Design review of an antibody Fv against transmembrane protein 14C

The starting design is an antibody Fv that sits against transmembrane protein 14C from Eucestoda, using all three CDRs of its heavy chain (HC) and the third CDR of its light chain (LC). All structures and binding effects described here are computed with a model, not measured.

Target sequence: MIDLTGASFSLLIAGGGVYGYAKSKSIPSLVAGLTFGAILLLGSQKYSKGDPSFLLGGSLALAALMGSRYAITGKFMPAGMIFVLSTTMAIRCGYTKWKQYNSIDN

Starting design: VH: QVQLQESGPGLVKPSETLSLTCTVSGFDIRYANWHWVRQAPGKGLEWLGVIAMNGEIRYNTPFTSRLTISVDTSKNQFSLKLSSVTAADTAVYYCARSHEGAFDHWGQGTLVTVSS VL: EIVLTQSPDFQSVTPKEKVTITCRASQSVGTDLHWYQQKPDQSPKLLIKHATTLVSGIPSRFSGSGSGTDFTLTINSLEAEDAATYYCQQDYDDEWTFGQGTKLEIK

A model of the two together, with the target as the first chain:
Amino acid sequence: MIDLTGASFSLLIAGGGVYGYAKSKSIPSLVAGLTFGAILLLGSQKYSKGDPSFLLGGSLALAALMGSRYAITGKFMPAGMIFVLSTTMAIRCGYTKWKQYNSIDN
Amino acid sequence: QVQLQESGPGLVKPSETLSLTCTVSGFDIRYANWHWVRQAPGKGLEWLGVIAMNGEIRYNTPFTSRLTISVDTSKNQFSLKLSSVTAADTAVYYCARSHEGAFDHWGQGTLVTVSS
Amino acid sequence: EIVLTQSPDFQSVTPKEKVTITCRASQSVGTDLHWYQQKPDQSPKLLIKHATTLVSGIPSRFSGSGSGTDFTLTINSLEAEDAATYYCQQDYDDEWTFGQGTKLEIK
């Protein structure tokens, strides 16, 4: 079982890193893309088992990184788009975790 | 408190379909993984299948052709249908919730007997 | 398929003594192994999750250890109420499988 939304996001991030390397030979883009891709993929597996924490943490970290790059560069593609997607995923995971906590405590 | 309650007929004729419903209270069914587990009299526990938070359904391999699990989020219920039953399907059937892979809440169980 | 084999199948033990039950997986399950207690005519009750984590409300005399393929449930000072059947369960793969059970009786 794997969360398809999270897995799709993982592949997008990994693919973006590969594209950045292919286009401008950016080793940092490749490393970051593959590292975050792996974290988000693991998080997608854990999300399907009822634990949104890995996907949440990975998405928050990515949102912070891409948000700062968007603020510095002013370029929506790719930093701003990734920031929006990462923030959306973090909200999704955070809401799931909040609902789980409230139901368990109730 | 999270509570699970199995309901359905306790007697089913051979070759017919066993149908059970689990009603969940105290927890929104959308935010956990839900399972059916059975136990033949005097025997061990046997996992039948799961419906996950994301709607994905998995069945234990021997049951893939006979077993259907479904969910009704508006009623906070999930259900089991096991077709073409035989005496070997006589068991206590449990519904259970899992969180991070462990079954942390169980229904009380309902005995289903397959007999003509 | 991951097969869980428990040892022993049955054990009769004097109160206040230490009890050890083992569970062996046919391949590594990491720490994705959980322990349950089932008393006659009752539903199973989760005791230990993720090999070592004691569930809230379970007496501290219960503990779990192990990782990979070899796991142990320990009851440090057996009480009369601990007479039950104990099961291990794994969820490492997309299969939830149980051990065959260990029946524990009081002498």

Numbering is sequential along each chain rather than by an antibody scheme. Binder residues carry HC or LC, and all others belong to the target.

The target's N-terminal M1 lies among HC A52, HC E56, HC R58, LC D94 and LC W96. Nearby, at the end of a helix, K49 forms a salt bridge with LC D91, rests against LC W96 and shares a backbone hydrogen bond with HC E100, which lies close to the like-charged D51. HC N33 hydrogen-bonds to the backbone of S48, and HC M53 touches Y47, G50 and T96. Along the C-terminal helix, HC Y31 meets T96, K99 and Q100, while HC F27 leans on S103.

1. The first candidate, HC Y31->H / HC E56->M, comes out far behind the starting design in the prediction. Originally the tyrosine in CDR-H1 lies against T96 and K99, and the glutamate in CDR-H2 flanks M1. The model finds no reliable placement for the candidate, so its contacts cannot be read. A smaller, more polar ring may cover the helix less well, but the effects of the two replacements cannot be separated.

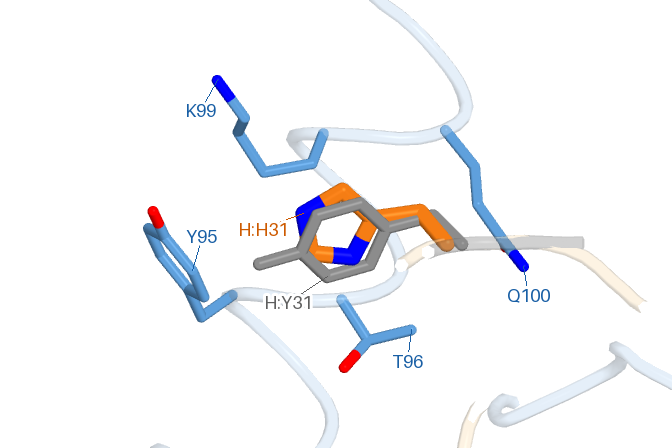
HC Y31->H beside target Y95, T96, K99 and Q100, with the old side chain in gray, the new one in orange and target residues in blue. Here and below, any dashes link polar atoms that lie close in one sampled model; the text follows the consensus of the predictions, so the two can differ.

2. LC D94->L, in CDR-L3, is predicted to impair binding severely, and the starting design remains the current lead. The aspartate touches M1 and hydrogen-bonds to its backbone, whereas the leucine candidate has no dependable pose. A leucine side chain cannot form that bond, which suggests that the target's N-terminus needs a polar partner here.

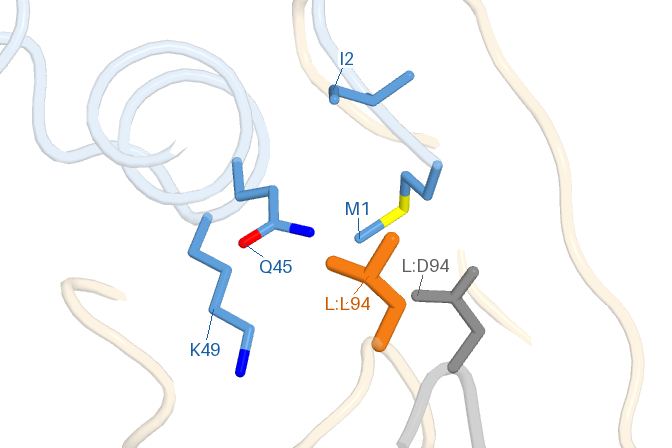
LC D94->L with target M1, I2, Q45 and K49.

3. HC A32->L is predicted to improve binding, and this candidate becomes the current lead. The alanine in CDR-H1 makes no consistent contact with the target, while leucine reaches Q100. The longer nonpolar side chain probably fills unused space beside the C-terminal helix.

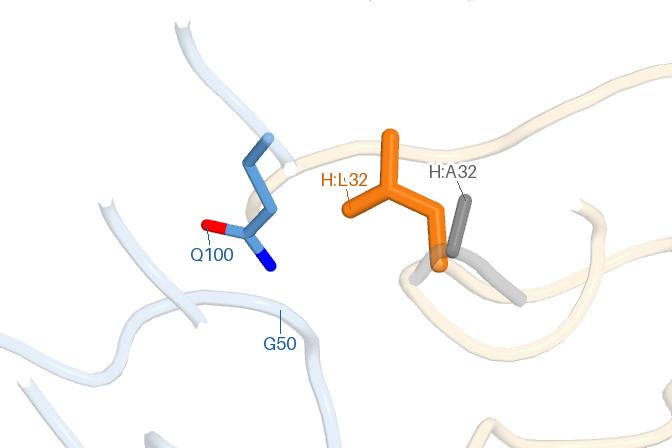
HC A32->L with target G50 and Q100.

4. With HC M53->L added, the design comes out ahead in the prediction, and the replacement is carried forward. In the previous lead, this CDR-H2 methionine touches Y47 and G50. Leucine keeps both and adds S48, while HC L32 now also reaches G50. A compact, branched side chain seems to fit the end of this helix more closely than a long, flexible one.

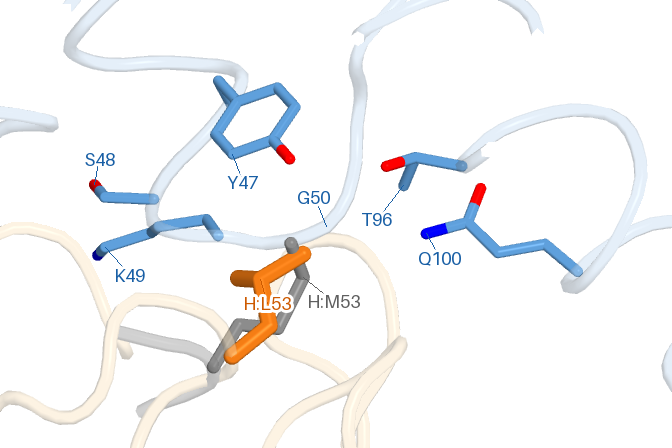
HC M53->L with target Y47, S48, K49, G50, T96 and Q100.

5. The prediction puts LC D91->N far behind the current lead. The aspartate in CDR-L3 holds K49 through a salt bridge and a backbone hydrogen bond, and with asparagine the model cannot place the Fv with any certainty. Because asparagine is nearly the same size but neutral, the lost negative charge is the likely cause.

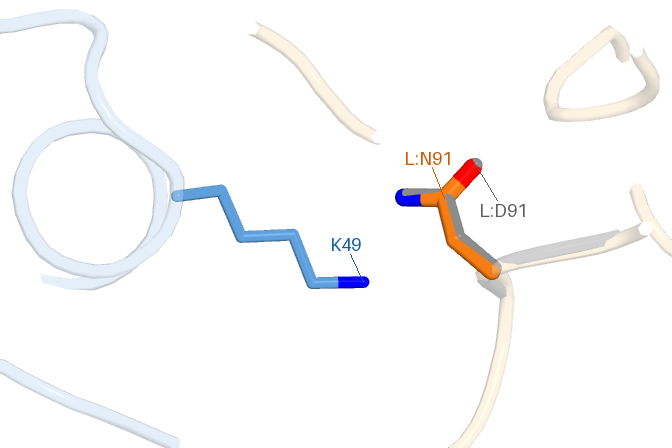
LC D91->N, laid onto the earlier design's pose, with target K49.

6. HC W34->Y / HC L53->F is predicted to impair binding greatly and is not kept. Neither residue at HC 34 engages the target consistently. At HC 53, phenylalanine retains Y47 and G50 but trades S48 for T96. Around it, HC Y31 loses T96, HC L32 loses G50, and HC H99 loses a hydrogen bond that it makes to the G50 backbone in the current lead. The ring may crowd its neighbours, though the replacement at HC 34 could also disturb the support beneath CDR-H1.

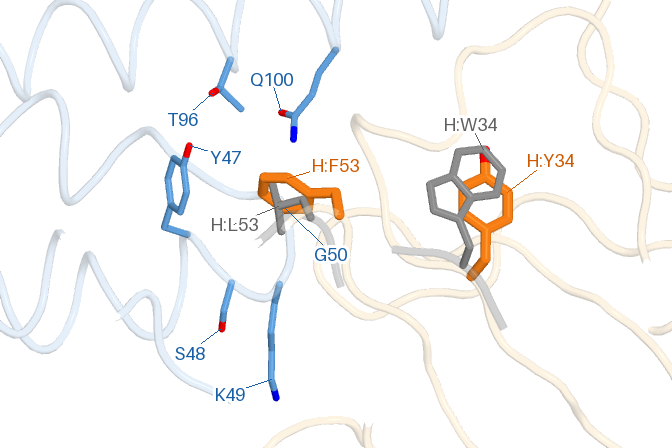
HC W34->Y / HC L53->F with target Y47, S48, K49, G50, T96 and Q100.

7. The candidate carrying HC Y31->W / HC R97->L falls far behind in the prediction. Tryptophan reproduces the tyrosine's contacts in the current lead, lying against Y95, T96 and K99 with a backbone hydrogen bond to Q100. In CDR-H3, the arginine only grazes I104, and leucine has no lasting contact. Other losses lie away from the replacements: HC L32 leaves G50, HC L53 leaves S48, and the bond from HC H99 to G50 disappears. This suggests a change in how the loops sit, which either replacement could cause.

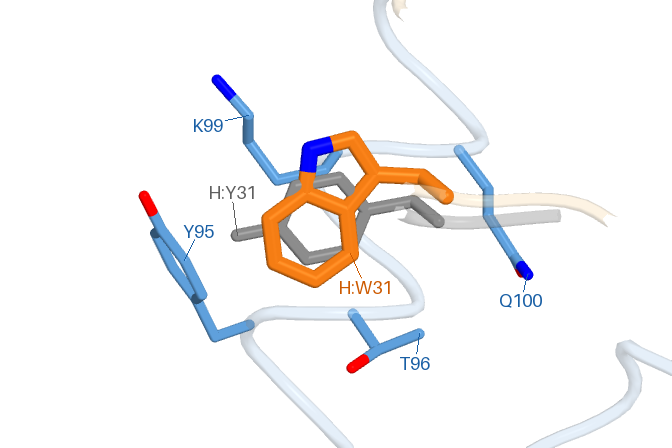
HC Y31->W with target Y95, T96, K99 and Q100.

8. HC F27->S, in CDR-H1, is predicted to impair binding, so the current lead stands. Phenylalanine covers Q100 and S103, whereas serine offers a hydrogen bond to S103 instead. HC L32 and HC L53 both lose touch with G50. The new bond apparently does not make up for the broad surface that the ring lays against the helix.

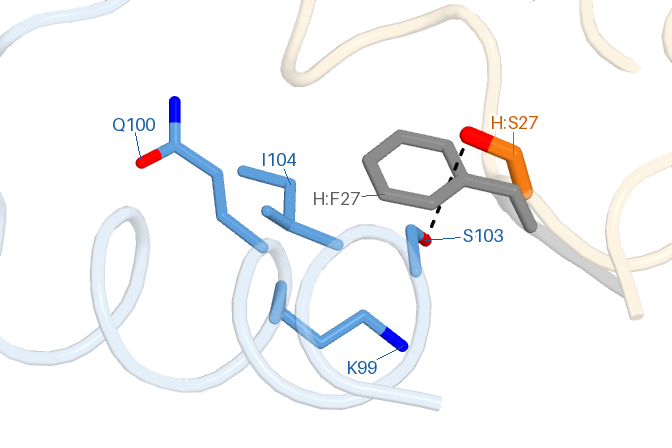
HC F27->S with target K99, Q100, S103 and I104.

9. HC R58->L leaves predicted binding about unchanged and is not adopted. Both side chains lie against M1 from CDR-H2, although LC W96 loses its contact with K49 in the candidate. The arginine therefore seems to contribute mainly a surface for M1 to rest on, with little role for its charge.

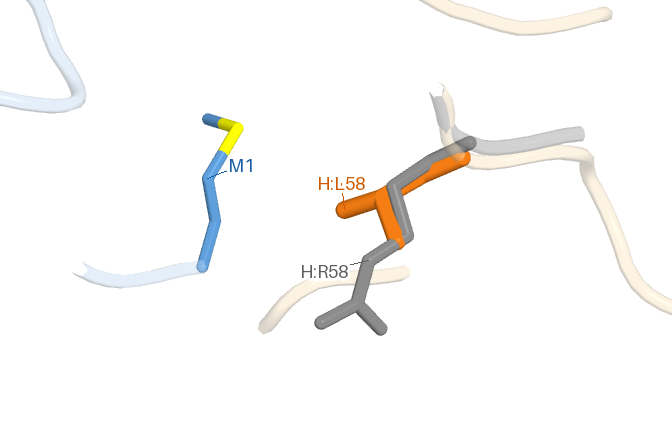
HC R58->L with target M1.

10. For HC N54->F / LC D91->Q, the prediction is a large loss of binding. The asparagine in CDR-H2 hydrogen-bonds to the backbone of I2, while phenylalanine instead lies against D3, Y47 and S48. Glutamine at LC 91 hydrogen-bonds to K49 but cannot form the salt bridge. HC L53 also loses G50, and LC W96 loses K49. The result agrees with candidate 5 in pointing to a need for charge at LC 91, although the added ring may share the blame.

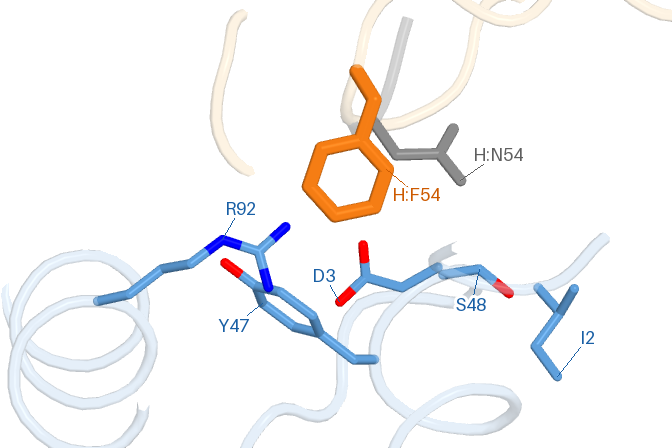
HC N54->F with target I2, D3, Y47, S48 and R92.

11. HC G101->A comes out behind the current lead in the prediction. The glycine in CDR-H3 only brushes K49. Alanine makes fuller contact with it, but HC H99 loses its hydrogen bond to the G50 backbone. Even a methyl group may be enough to displace the loop here, or the loop may depend on glycine's backbone freedom.

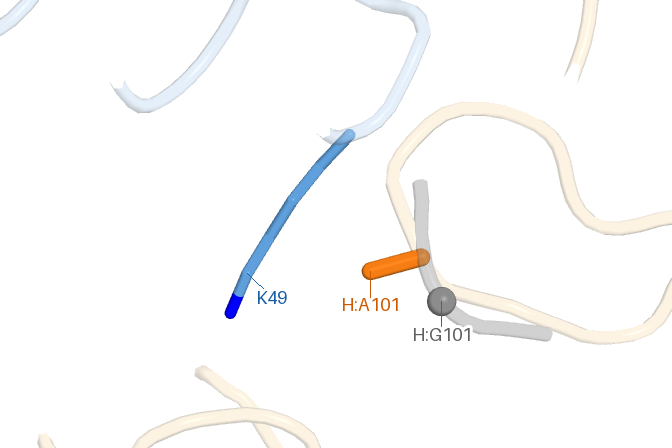
HC G101->A with target K49.

12. HC N54->S / LC V55->L is predicted to improve binding, and both replacements pass into the current lead. Serine gives up the asparagine's hydrogen bond to I2 and has no regular target partner. LC 55, in CDR-L2, makes no consistent contact as either valine or leucine. The contacts do not explain the gain, and neither replacement can be credited alone.

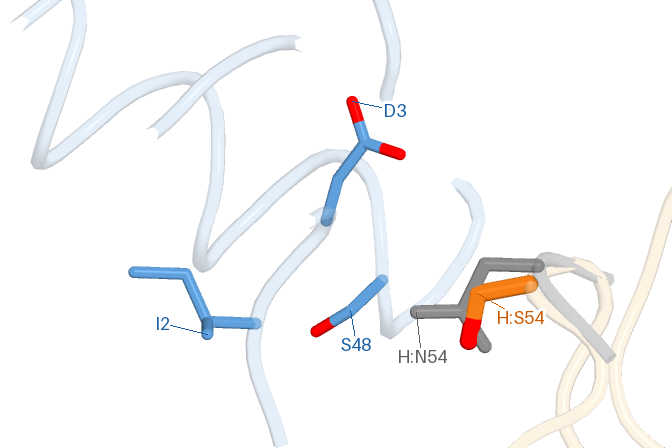
HC N54->S with target I2, D3 and S48.

13. HC A52->L is predicted to impair binding sharply. The alanine in CDR-H2 sits against M1, but leucine meets K49 instead, and the Fv shifts on the target. New hydrogen bonds join HC N33, HC L53 and HC S54 to the backbones of K49, S48 and M1, respectively. Meanwhile HC N33 loses its bond to S48, HC L53 no longer nestles against that residue, and HC L32 leaves G50. The space beside M1 is probably too tight for leucine, forcing a poorer arrangement despite the new bonds.

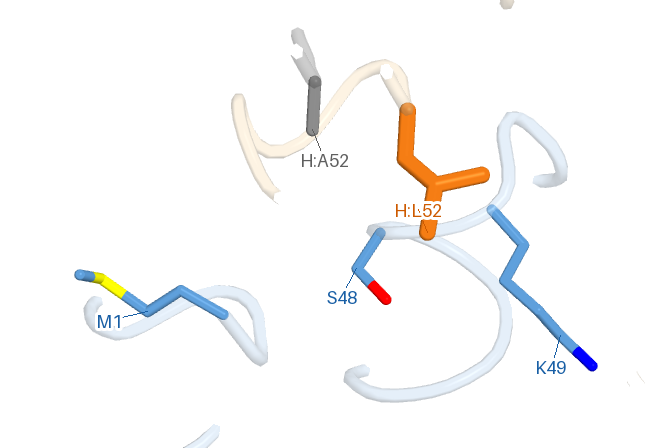
HC A52->L with target M1, S48 and K49.

14. HC R58->Y comes out roughly level with the current lead in the prediction, and arginine stays. Tyrosine keeps the contact with M1. HC S54 gains a hydrogen bond to D3 and HC E56 moves from M1 to the target's L4, while HC A52 loses M1 and LC D94 loses the salt bridge it makes with K49 in the current lead. These changes may offset one another, and HC 58 again appears tolerant.

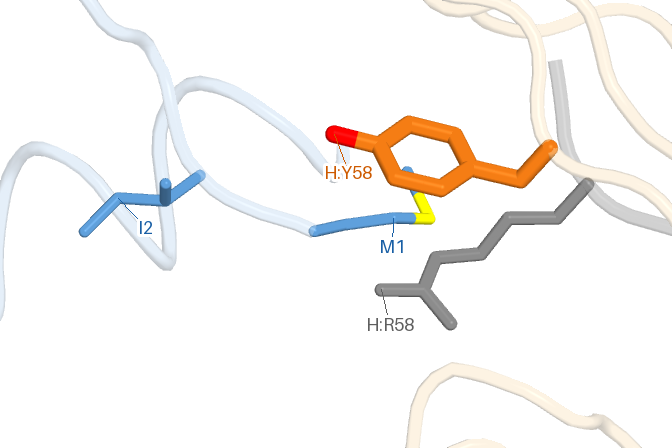
HC R58->Y with target M1 and I2.

15. HC L53->M, which restores the starting residue, is predicted to impair binding. Leucine touches Y47, S48 and G50, whereas methionine keeps only Y47. This mirrors candidate 4 in a later background and supports the inference that leucine's shape suits the site.

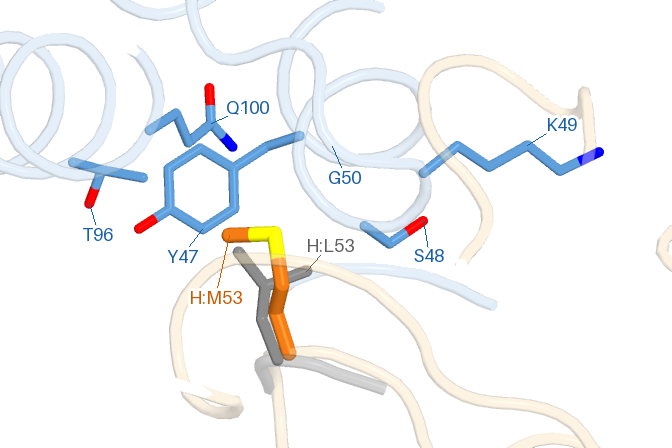
HC L53->M with target Y47, S48, K49, G50, T96 and Q100.

The best design overall is candidate 12, which carries HC A32->L / HC M53->L / HC N54->S / LC V55->L. It comes out far ahead of the starting design in the prediction, and its interface is modelled with confidence.

Final design: VH: QVQLQESGPGLVKPSETLSLTCTVSGFDIRYLNWHWVRQAPGKGLEWLGVIALSGEIRYNTPFTSRLTISVDTSKNQFSLKLSSVTAADTAVYYCARSHEGAFDHWGQGTLVTVSS VL: EIVLTQSPDFQSVTPKEKVTITCRASQSVGTDLHWYQQKPDQSPKLLIKHATTLLSGIPSRFSGSGSGTDFTLTINSLEAEDAATYYCQQDYDDEWTFGQGTKLEIK

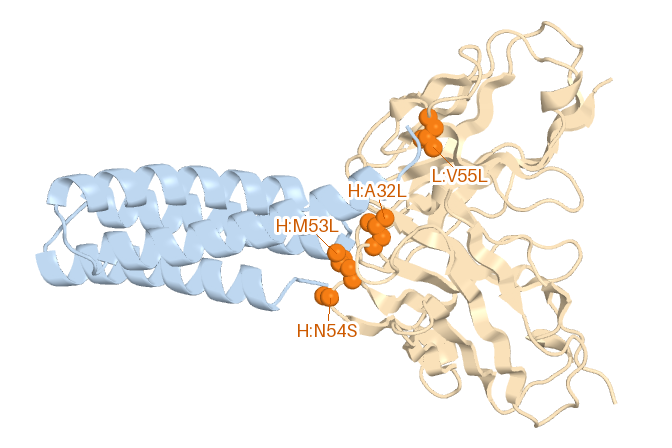
The whole final complex, with the target in pale blue, the binder in pale orange and the side chains that differ from the start as orange spheres.

Against this target, the predictions favor a binder that holds K49 and M1 with acidic residues and fits closely around Y47 to G50. Aspartate at LC 91 supplies the charge for K49, and aspartate at LC 94 reaches both K49 and the M1 backbone, with LC W96 lying against both residues. Leucine is preferred at HC 32, where it spans G50 and Q100, and at HC 53, where it covers Y47, S48 and G50. Along the C-terminal helix, phenylalanine does better than serine at HC 27. HC Y31 is reasonable to retain, although it is only ever replaced as part of a pair. The hydrogen bonds from HC N33, HC H99 and HC E100 to the target backbone also look worth preserving.

The predictions favor small residues at HC 52 and HC 101, namely alanine and glycine, while HC 58 accepts arginine, leucine or tyrosine about equally. HC S54 and LC L55 are supported only together. The changes to avoid are removing either CDR-L3 acid at the interface, enlarging those two small residues, and gaining a local contact at the expense of the fit around G50.